The target was a bacterial putative pre-16S rRNA nuclease.

Target sequence: MIKTVLGFDFGTKYIGVAVGYTSPLMAQPLTSLIAQKGEPPWKEIDTLIKTWSPDALIVGMPLNMDGSEQPMTQSAGLFSENLKQRFHLPIFAVDERLTTIEARARLFSSGGYKALQKKAIDSVSAQLIVEMWLESTRYE

Starting minibinder sequence: SLEEVEENFEIFNAMIKARFEELKKKYSKKEAKEARQRFARGFYKYHAEFYKEKSEKAYEIVLRHGKEILEWLEKQ

Backbone model:
Amino acid sequence: MIKTVLGFDFGTKYIGVAVGYTSPLMAQPLTSLIAQKGEPPWKEIDTLIKTWSPDALIVGMPLNMDGSEQPMTQSAGLFSENLKQRFHLPIFAVDERLTTIEARARLFSSGGYKALQKKAIDSVSAQLIVEMWLESTRYE
Amino acid sequence: SLEEVEENFEIFNAMIKARFEELKKKYSKKEAKEARQRFARGFYKYHAEFYKEKSEKAYEIVLRHGKEILEWLEKQ
């Protein structure tokens, strides 16, 4: 039974991270990780997994608005496969179209211009990815 | 910068408080409080470990914000 998840908003420079819970149903932003030369910071990801003990991992899939793949979609797929190989946890994909725009709006409404710092934006984008996944599991 | 660290954790603490209020709309106060305490402890454990060997001043900022939010939650 899935109780806790970690969600990732994958990027080649930054990876937003959030945690999600199925009871009470909630997602919360955690951090933004820095990837060096396109390589995810696997040591820091290992630390996150050890700290939060998730039952599953969620990865946002950055599709074009028409649903077609873009180069980042393939990079996110590779990241997902590496997560599977390294941690042996279930991996779920979420369509993340428009999550960054919504993250900026949510942060601006809660803290104005100062809330738009990069680390906060990336982690809220990951929160939105987790929320989308949590919503989809409520009605399966 | 240390100012950016301070501002980031002020924002995260504000989010913790806001999500506590959201949880109380659907869950008992006890359930909401325990969920937020569980999150806050893990959140600040992770960030404290991150800064501990990188900046003593940032580490102290993280510890202070963690203490502040956990004390706030306990009073709820």

Every structure and change in binding described here was a computed prediction, and none was measured.

## Position 19

Glycine in place of the binder's Arg19, in helix 1, was expected to strengthen the complex. Arginine had touched the target's Met26, hydrogen-bonded to the Ala27 backbone and formed a salt bridge with Glu131, but it also lay near the target's positive Arg106. Glycine only grazed Met26. Relief of that repulsion may have outweighed the lost contacts. This variant became the reference, the design on which further mutations were made and judged.

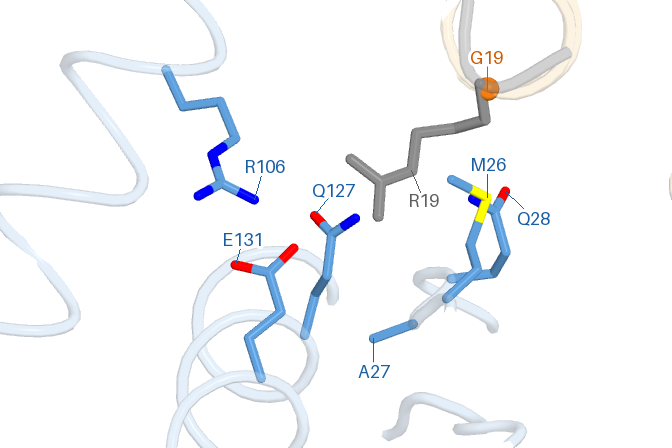
Glycine in place of Arg19 near target Met26, Arg106 and Glu131, with the old residue gray, the new orange and the target blue. Throughout, dashed lines are the polar contacts of just the one model drawn; the text counts only contacts that most of the models share.

## Positions 46 and 50

Once helix 2 carried phenylalanine in place of Tyr46 and isoleucine in place of Phe50, the predicted interaction strengthened. Ring 46 still lay against the target's Thr31, Thr47 and Leu48 but lost its hydrogen bond to Glu44, which residue 50 continued to touch. The binder's Lys54 gained a salt bridge with Glu44, and its Glu49 reached target Thr47. Neither mutation could be credited alone, and both entered the reference.

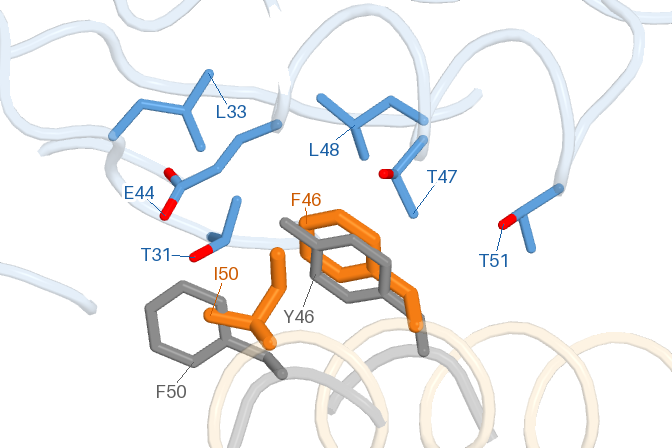
Phenylalanine in place of Tyr46 and isoleucine in place of Phe50, near target Thr31, Glu44, Thr47 and Leu48.

## Position 43

What tyrosine in place of Phe43 produced was far weaker predicted binding. The helix 2 phenylalanine had rested against the target's Leu30 and Trp52, whereas the variant could not be placed reliably. That nonpolar patch may have offered the added hydroxyl neither room nor a partner. Phe43 stayed.

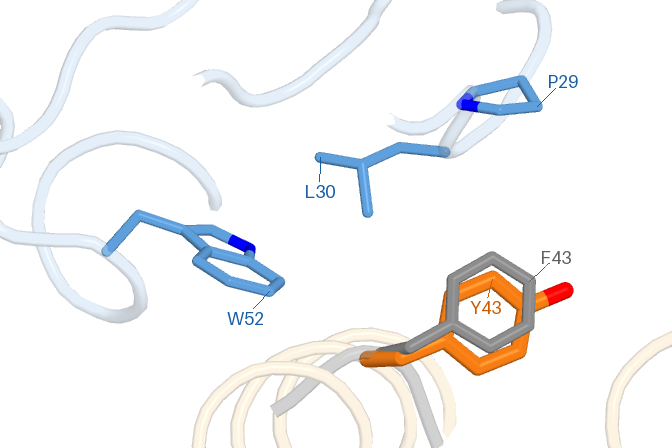
Tyrosine in place of Phe43, near target Leu30 and Trp52.

## Position 50

With lysine in place of Ile50, modelled binding deteriorated sharply. Isoleucine had leaned on the target's Glu44, but lysine, despite its complementary charge, only brushed Glu44 and Thr31. The Lys54 salt bridge and Glu49 contact vanished, as did a hydrogen bond from binder Glu7 to target Gln117. Another positive charge one turn from Lys54 may have unsettled the existing pairing. The reference kept isoleucine.

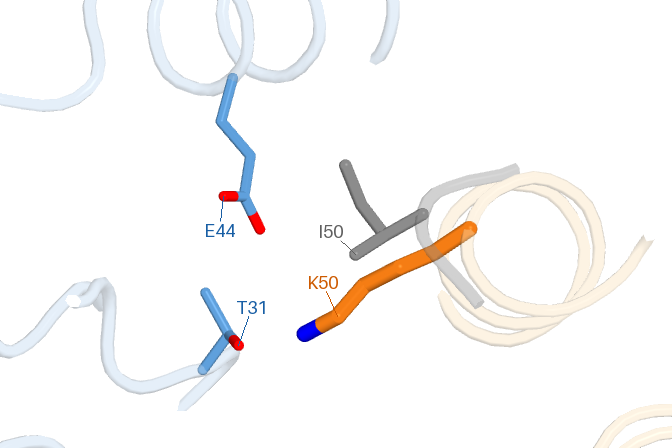
Lysine in place of Ile50, near target Thr31 and Glu44.

## Position 12

The variant with tyrosine in place of Phe12 was predicted to bind more weakly than the reference and was dropped. Either ring on helix 1 met the target's Pro29 and Leu30, so the contacts did not explain the loss. Partial burial of the hydroxyl was one possible cost.

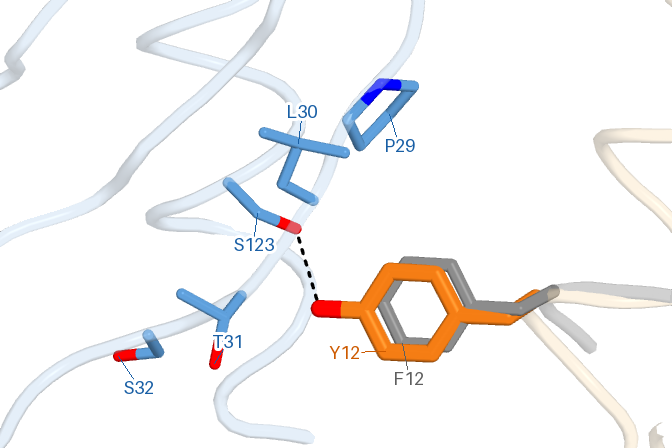
Tyrosine in place of Phe12, near target Pro29 and Leu30.

## Position 39

Tryptophan in place of Phe39 was expected to weaken the complex greatly. This helix 2 phenylalanine had nestled among the target's Val19, Gln28, Leu30 and Trp52. No dependable arrangement emerged with tryptophan, suggesting that its double ring was too large for the site. Phenylalanine was retained.

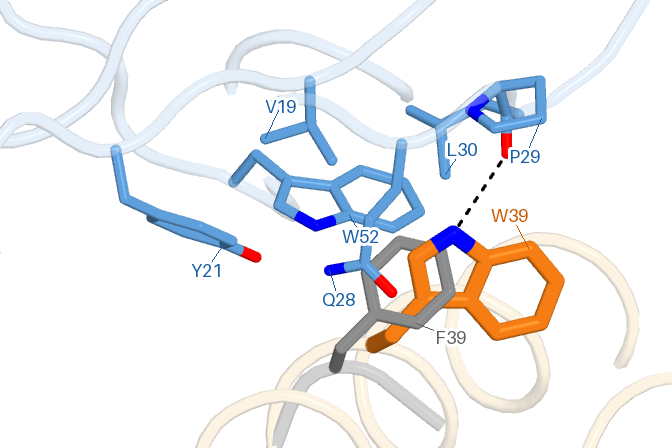
Tryptophan in place of Phe39, near target Val19, Gln28, Leu30 and Trp52.

## Positions 43 and 54

Once aspartate stood in place of Phe43 and arginine in place of Lys54, the computed interaction was severely undermined. The old residues had supplied nonpolar contact with the target's Leu30 and Trp52 and the salt bridge with Glu44, while the variant's placement was uncertain. Burying a carboxylate seemed the likelier problem, although the mutations were not separated here. Neither was kept.

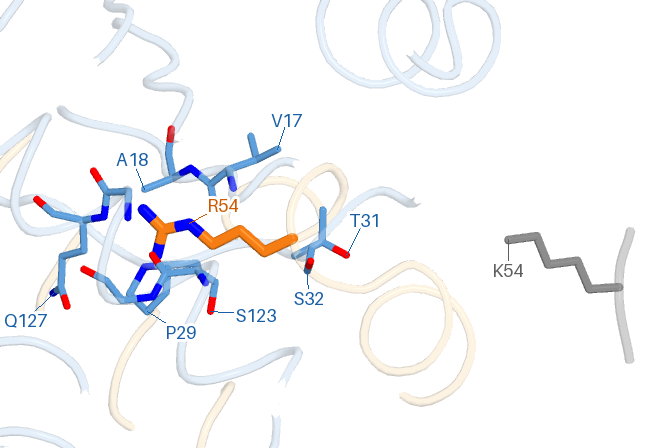
Arginine in place of Lys54, with the variant laid onto the earlier pose and target residues including Pro29, Thr31 and Ser123.

## Position 43

What alanine in place of Phe43 produced was tighter predicted binding. Its methyl group scarcely reached the target's Leu30 and Trp52, where the ring had rested, but the binder's Lys45 gained contact with target Thr51. A small nonpolar residue may have let helix 2 settle better without the polarity of tyrosine or aspartate. This variant became the reference.

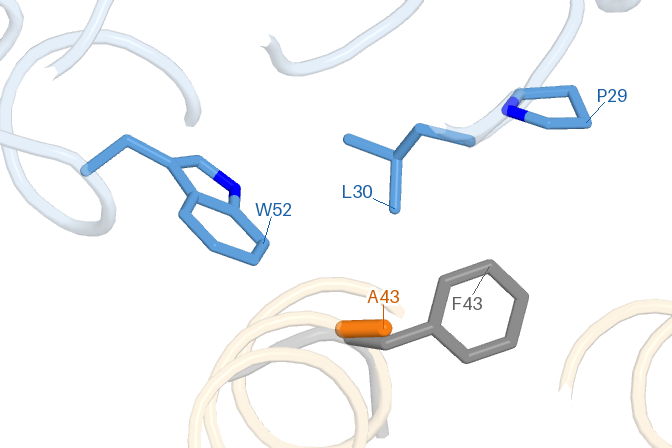
Alanine in place of Phe43, near target Leu30 and Trp52.

## Position 54

With arginine in place of Lys54, modelled binding held about steady, and lysine stayed. Either positive side chain formed the salt bridge with the target's Glu44. This pointed to aspartate as the cause of the earlier paired loss.

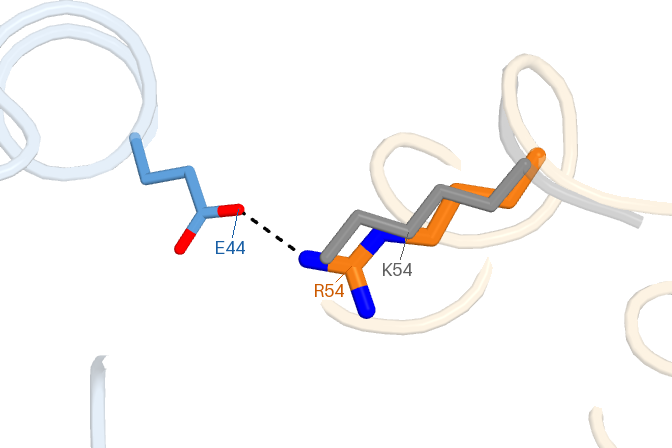
Arginine in place of Lys54, near target Glu44.

## Position 7

The variant with aspartate in place of Glu7, in helix 1, was predicted to bind on par with the reference. The shorter acid lost the hydrogen bond to the target's Gln117, only skimming it and Lys114. Perhaps in compensation, binder Ile11 met target Ala115 and Gln117, and binder Tyr51 hydrogen-bonded to target Lys119. Glu7 was retained.

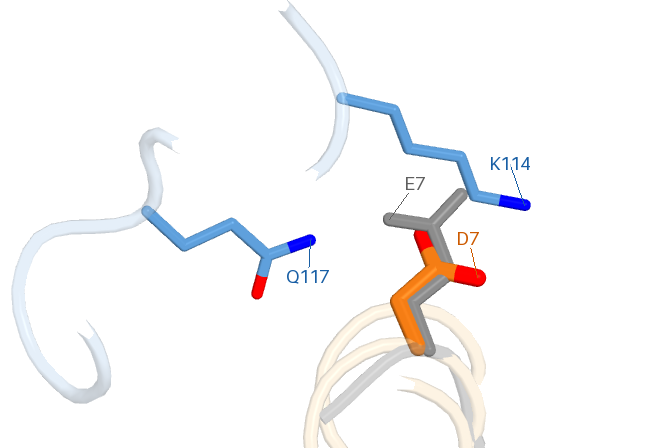
Aspartate in place of Glu7, near target Lys114 and Gln117.

## Position 46

Proline in place of Phe46 was expected to weaken the complex severely. The ring had covered the target's Leu30, Thr31, Thr47 and Leu48, and the variant had no trustworthy placement. Proline, which lacks a backbone amide hydrogen, probably distorted helix 2 besides removing that surface. It was dropped.

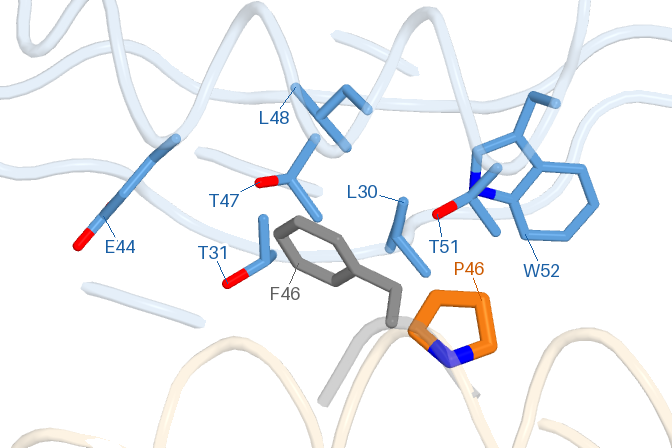
Proline in place of Phe46, laid onto the earlier pose near target Thr31, Thr47 and Leu48.

## Position 45

Once glutamine stood in place of Lys45, the predicted interaction was essentially preserved. Both helix 2 side chains touched the target's Thr51, suggesting that this contact needed no charge. Binder Ile50 also reached target Thr47, without evident benefit. The reference stood.

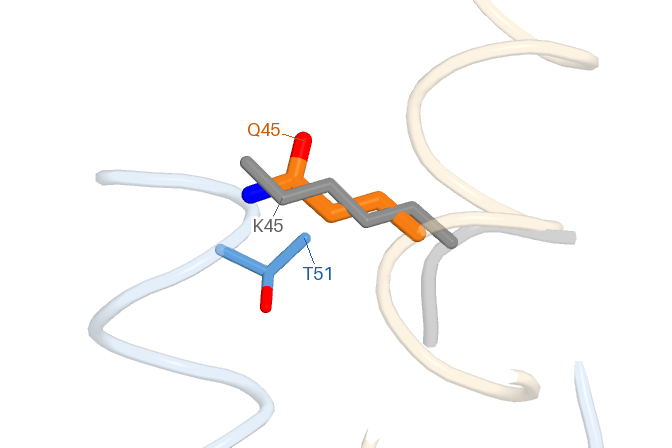
Glutamine in place of Lys45, near target Thr51.

## Positions 46 and 53

Proline in place of Phe46, together with serine in place of Glu53, produced far weaker computed binding. The mutations removed the ring and a helix 2 acid that had paired with the target's Lys43, and no reliable complex emerged. Proline alone had already caused a large loss, so serine's effect remained unknown. Neither was kept.

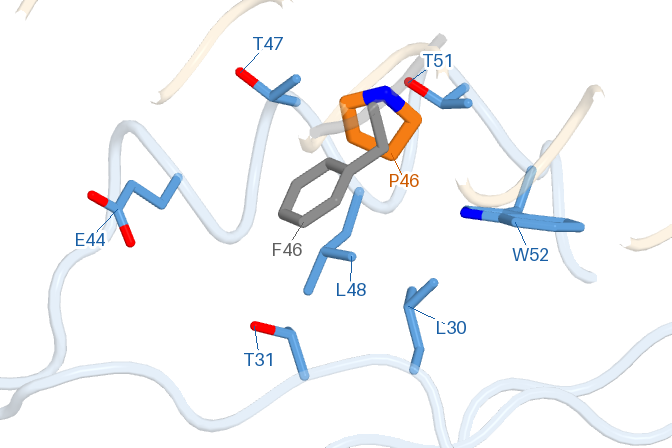
Proline in place of Phe46, with the variant laid onto the earlier pose near target Leu30, Thr47 and Leu48.

## Position 27

With phenylalanine in place of Tyr27, in the binder's loop, modelled binding deteriorated greatly. The ring still lay against the target's Pro24, but the hydrogen bond to the Leu25 backbone was gone. New contacts from binder Phe46 and Ile50 to target Thr51 and Thr47, respectively, did not compensate. The hydroxyl apparently anchored the loop, and tyrosine stayed.

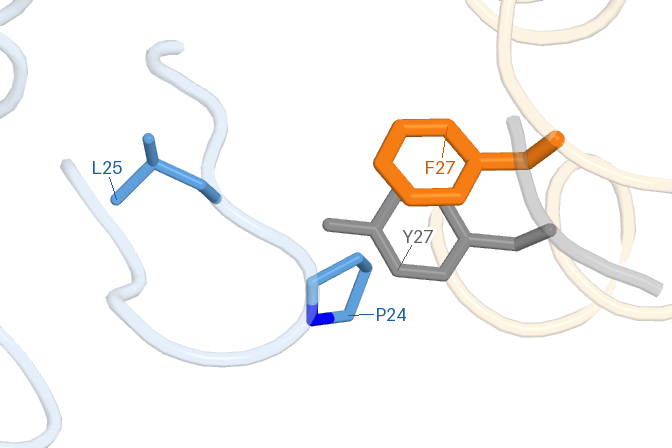
Phenylalanine in place of Tyr27, near target Pro24 and Leu25.

## Positions 11 and 43

The variant with serine in place of Ile11 and methionine in place of Ala43 was predicted to bind far more weakly. Serine, in helix 1, lost isoleucine's light touch on the target's Lys114 and Gln117. Methionine pressed against target Leu30 and Trp52, while binder Arg36 lost its hydrogen bond to target Gln28. Renewed bulk at 43 may have shifted helix 2, but serine could also have contributed. Both were discarded.

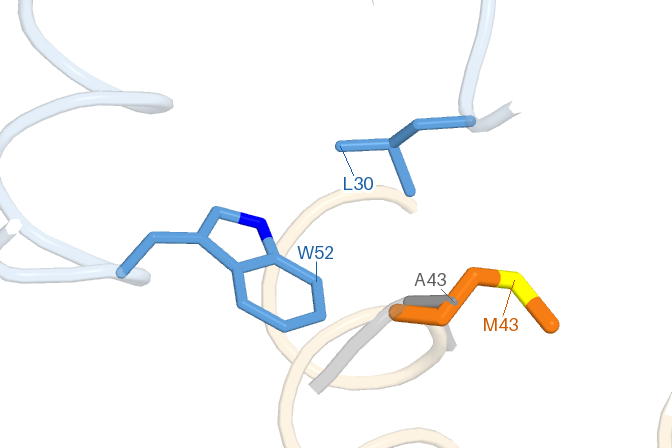
Methionine in place of Ala43, near target Leu30 and Trp52.

## Positions 11 and 38

Valine in place of Ile11, with alanine in place of Arg38, was expected to leave the complex about as strong. Valine traded faint contact with the target's Lys114 and Gln117 for firmer contact with Leu116. Alanine, in helix 2, gave up arginine's glancing contacts with target Tyr21, Ser23 and Pro24. Both positions seemed tolerant, though opposing effects could have cancelled. The reference was unchanged.

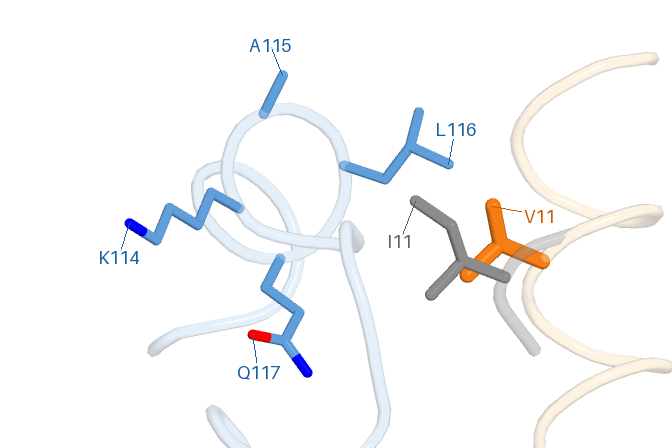
Valine in place of Ile11, near target Lys114, Leu116 and Gln117.

## Position 36

Once methionine stood in place of Arg36, in helix 2, the predicted interaction was greatly strengthened. Methionine kept the contacts with the target's Met26 and Gln28 but not the hydrogen bond to Gln28. Binder Phe39 gained a backbone hydrogen bond with target Tyr21, and binder Ile11 settled against target Gln117. A flexible, uncharged chain was plausibly easier to bury beside Met26. The mutation was kept.

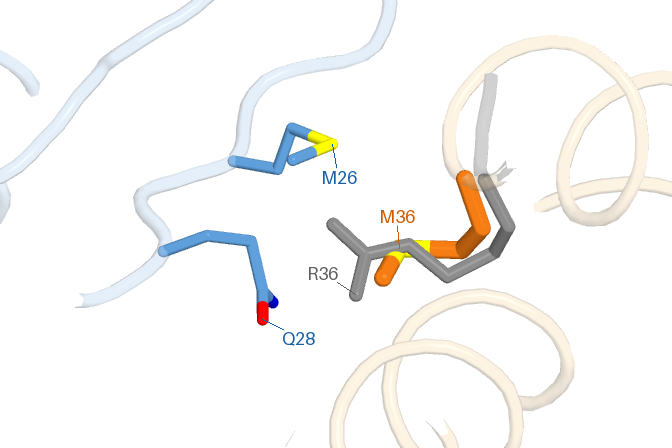
Methionine in place of Arg36, near target Met26 and Gln28.

## What the predictions favored

That variant was the best overall, with far stronger predicted binding than the start. It carried Gly19, Met36, Ala43, Phe46 and Ile50.

Final sequence: SLEEVEENFEIFNAMIKAGFEELKKKYSKKEAKEAMQRFARGAYKFHAEIYKEKSEKAYEIVLRHGKEILEWLEKQ

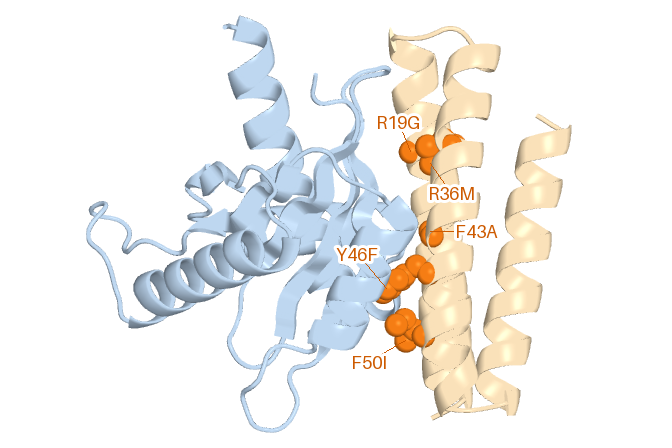
The final complex, with the target pale blue, the binder pale orange and side chains that differ from the start as orange spheres.

The predictions favored a largely nonpolar binder face: Phe39 among the target's Val19, Leu30 and Trp52, Phe46 over its Thr31, Thr47 and Leu48, Phe12 by its Leu30, and Met36 beside its Met26. They preferred small residues at binder positions 19 and 43, even at the price of direct contacts. Among polar groups, they strongly favored the Tyr27 hydroxyl bonded to the target's Leu25 backbone. Near target Glu44, isoleucine suited position 50, with either lysine or arginine at 54 supplying a salt bridge. Positions 7 and 45 tolerated the modest changes tried.

The predictions argued against hydroxyls on rings 12 and 43, tryptophan at 39, proline at 46, lysine at 50, arginine at 19 or 36, and probably charge or bulk at 43.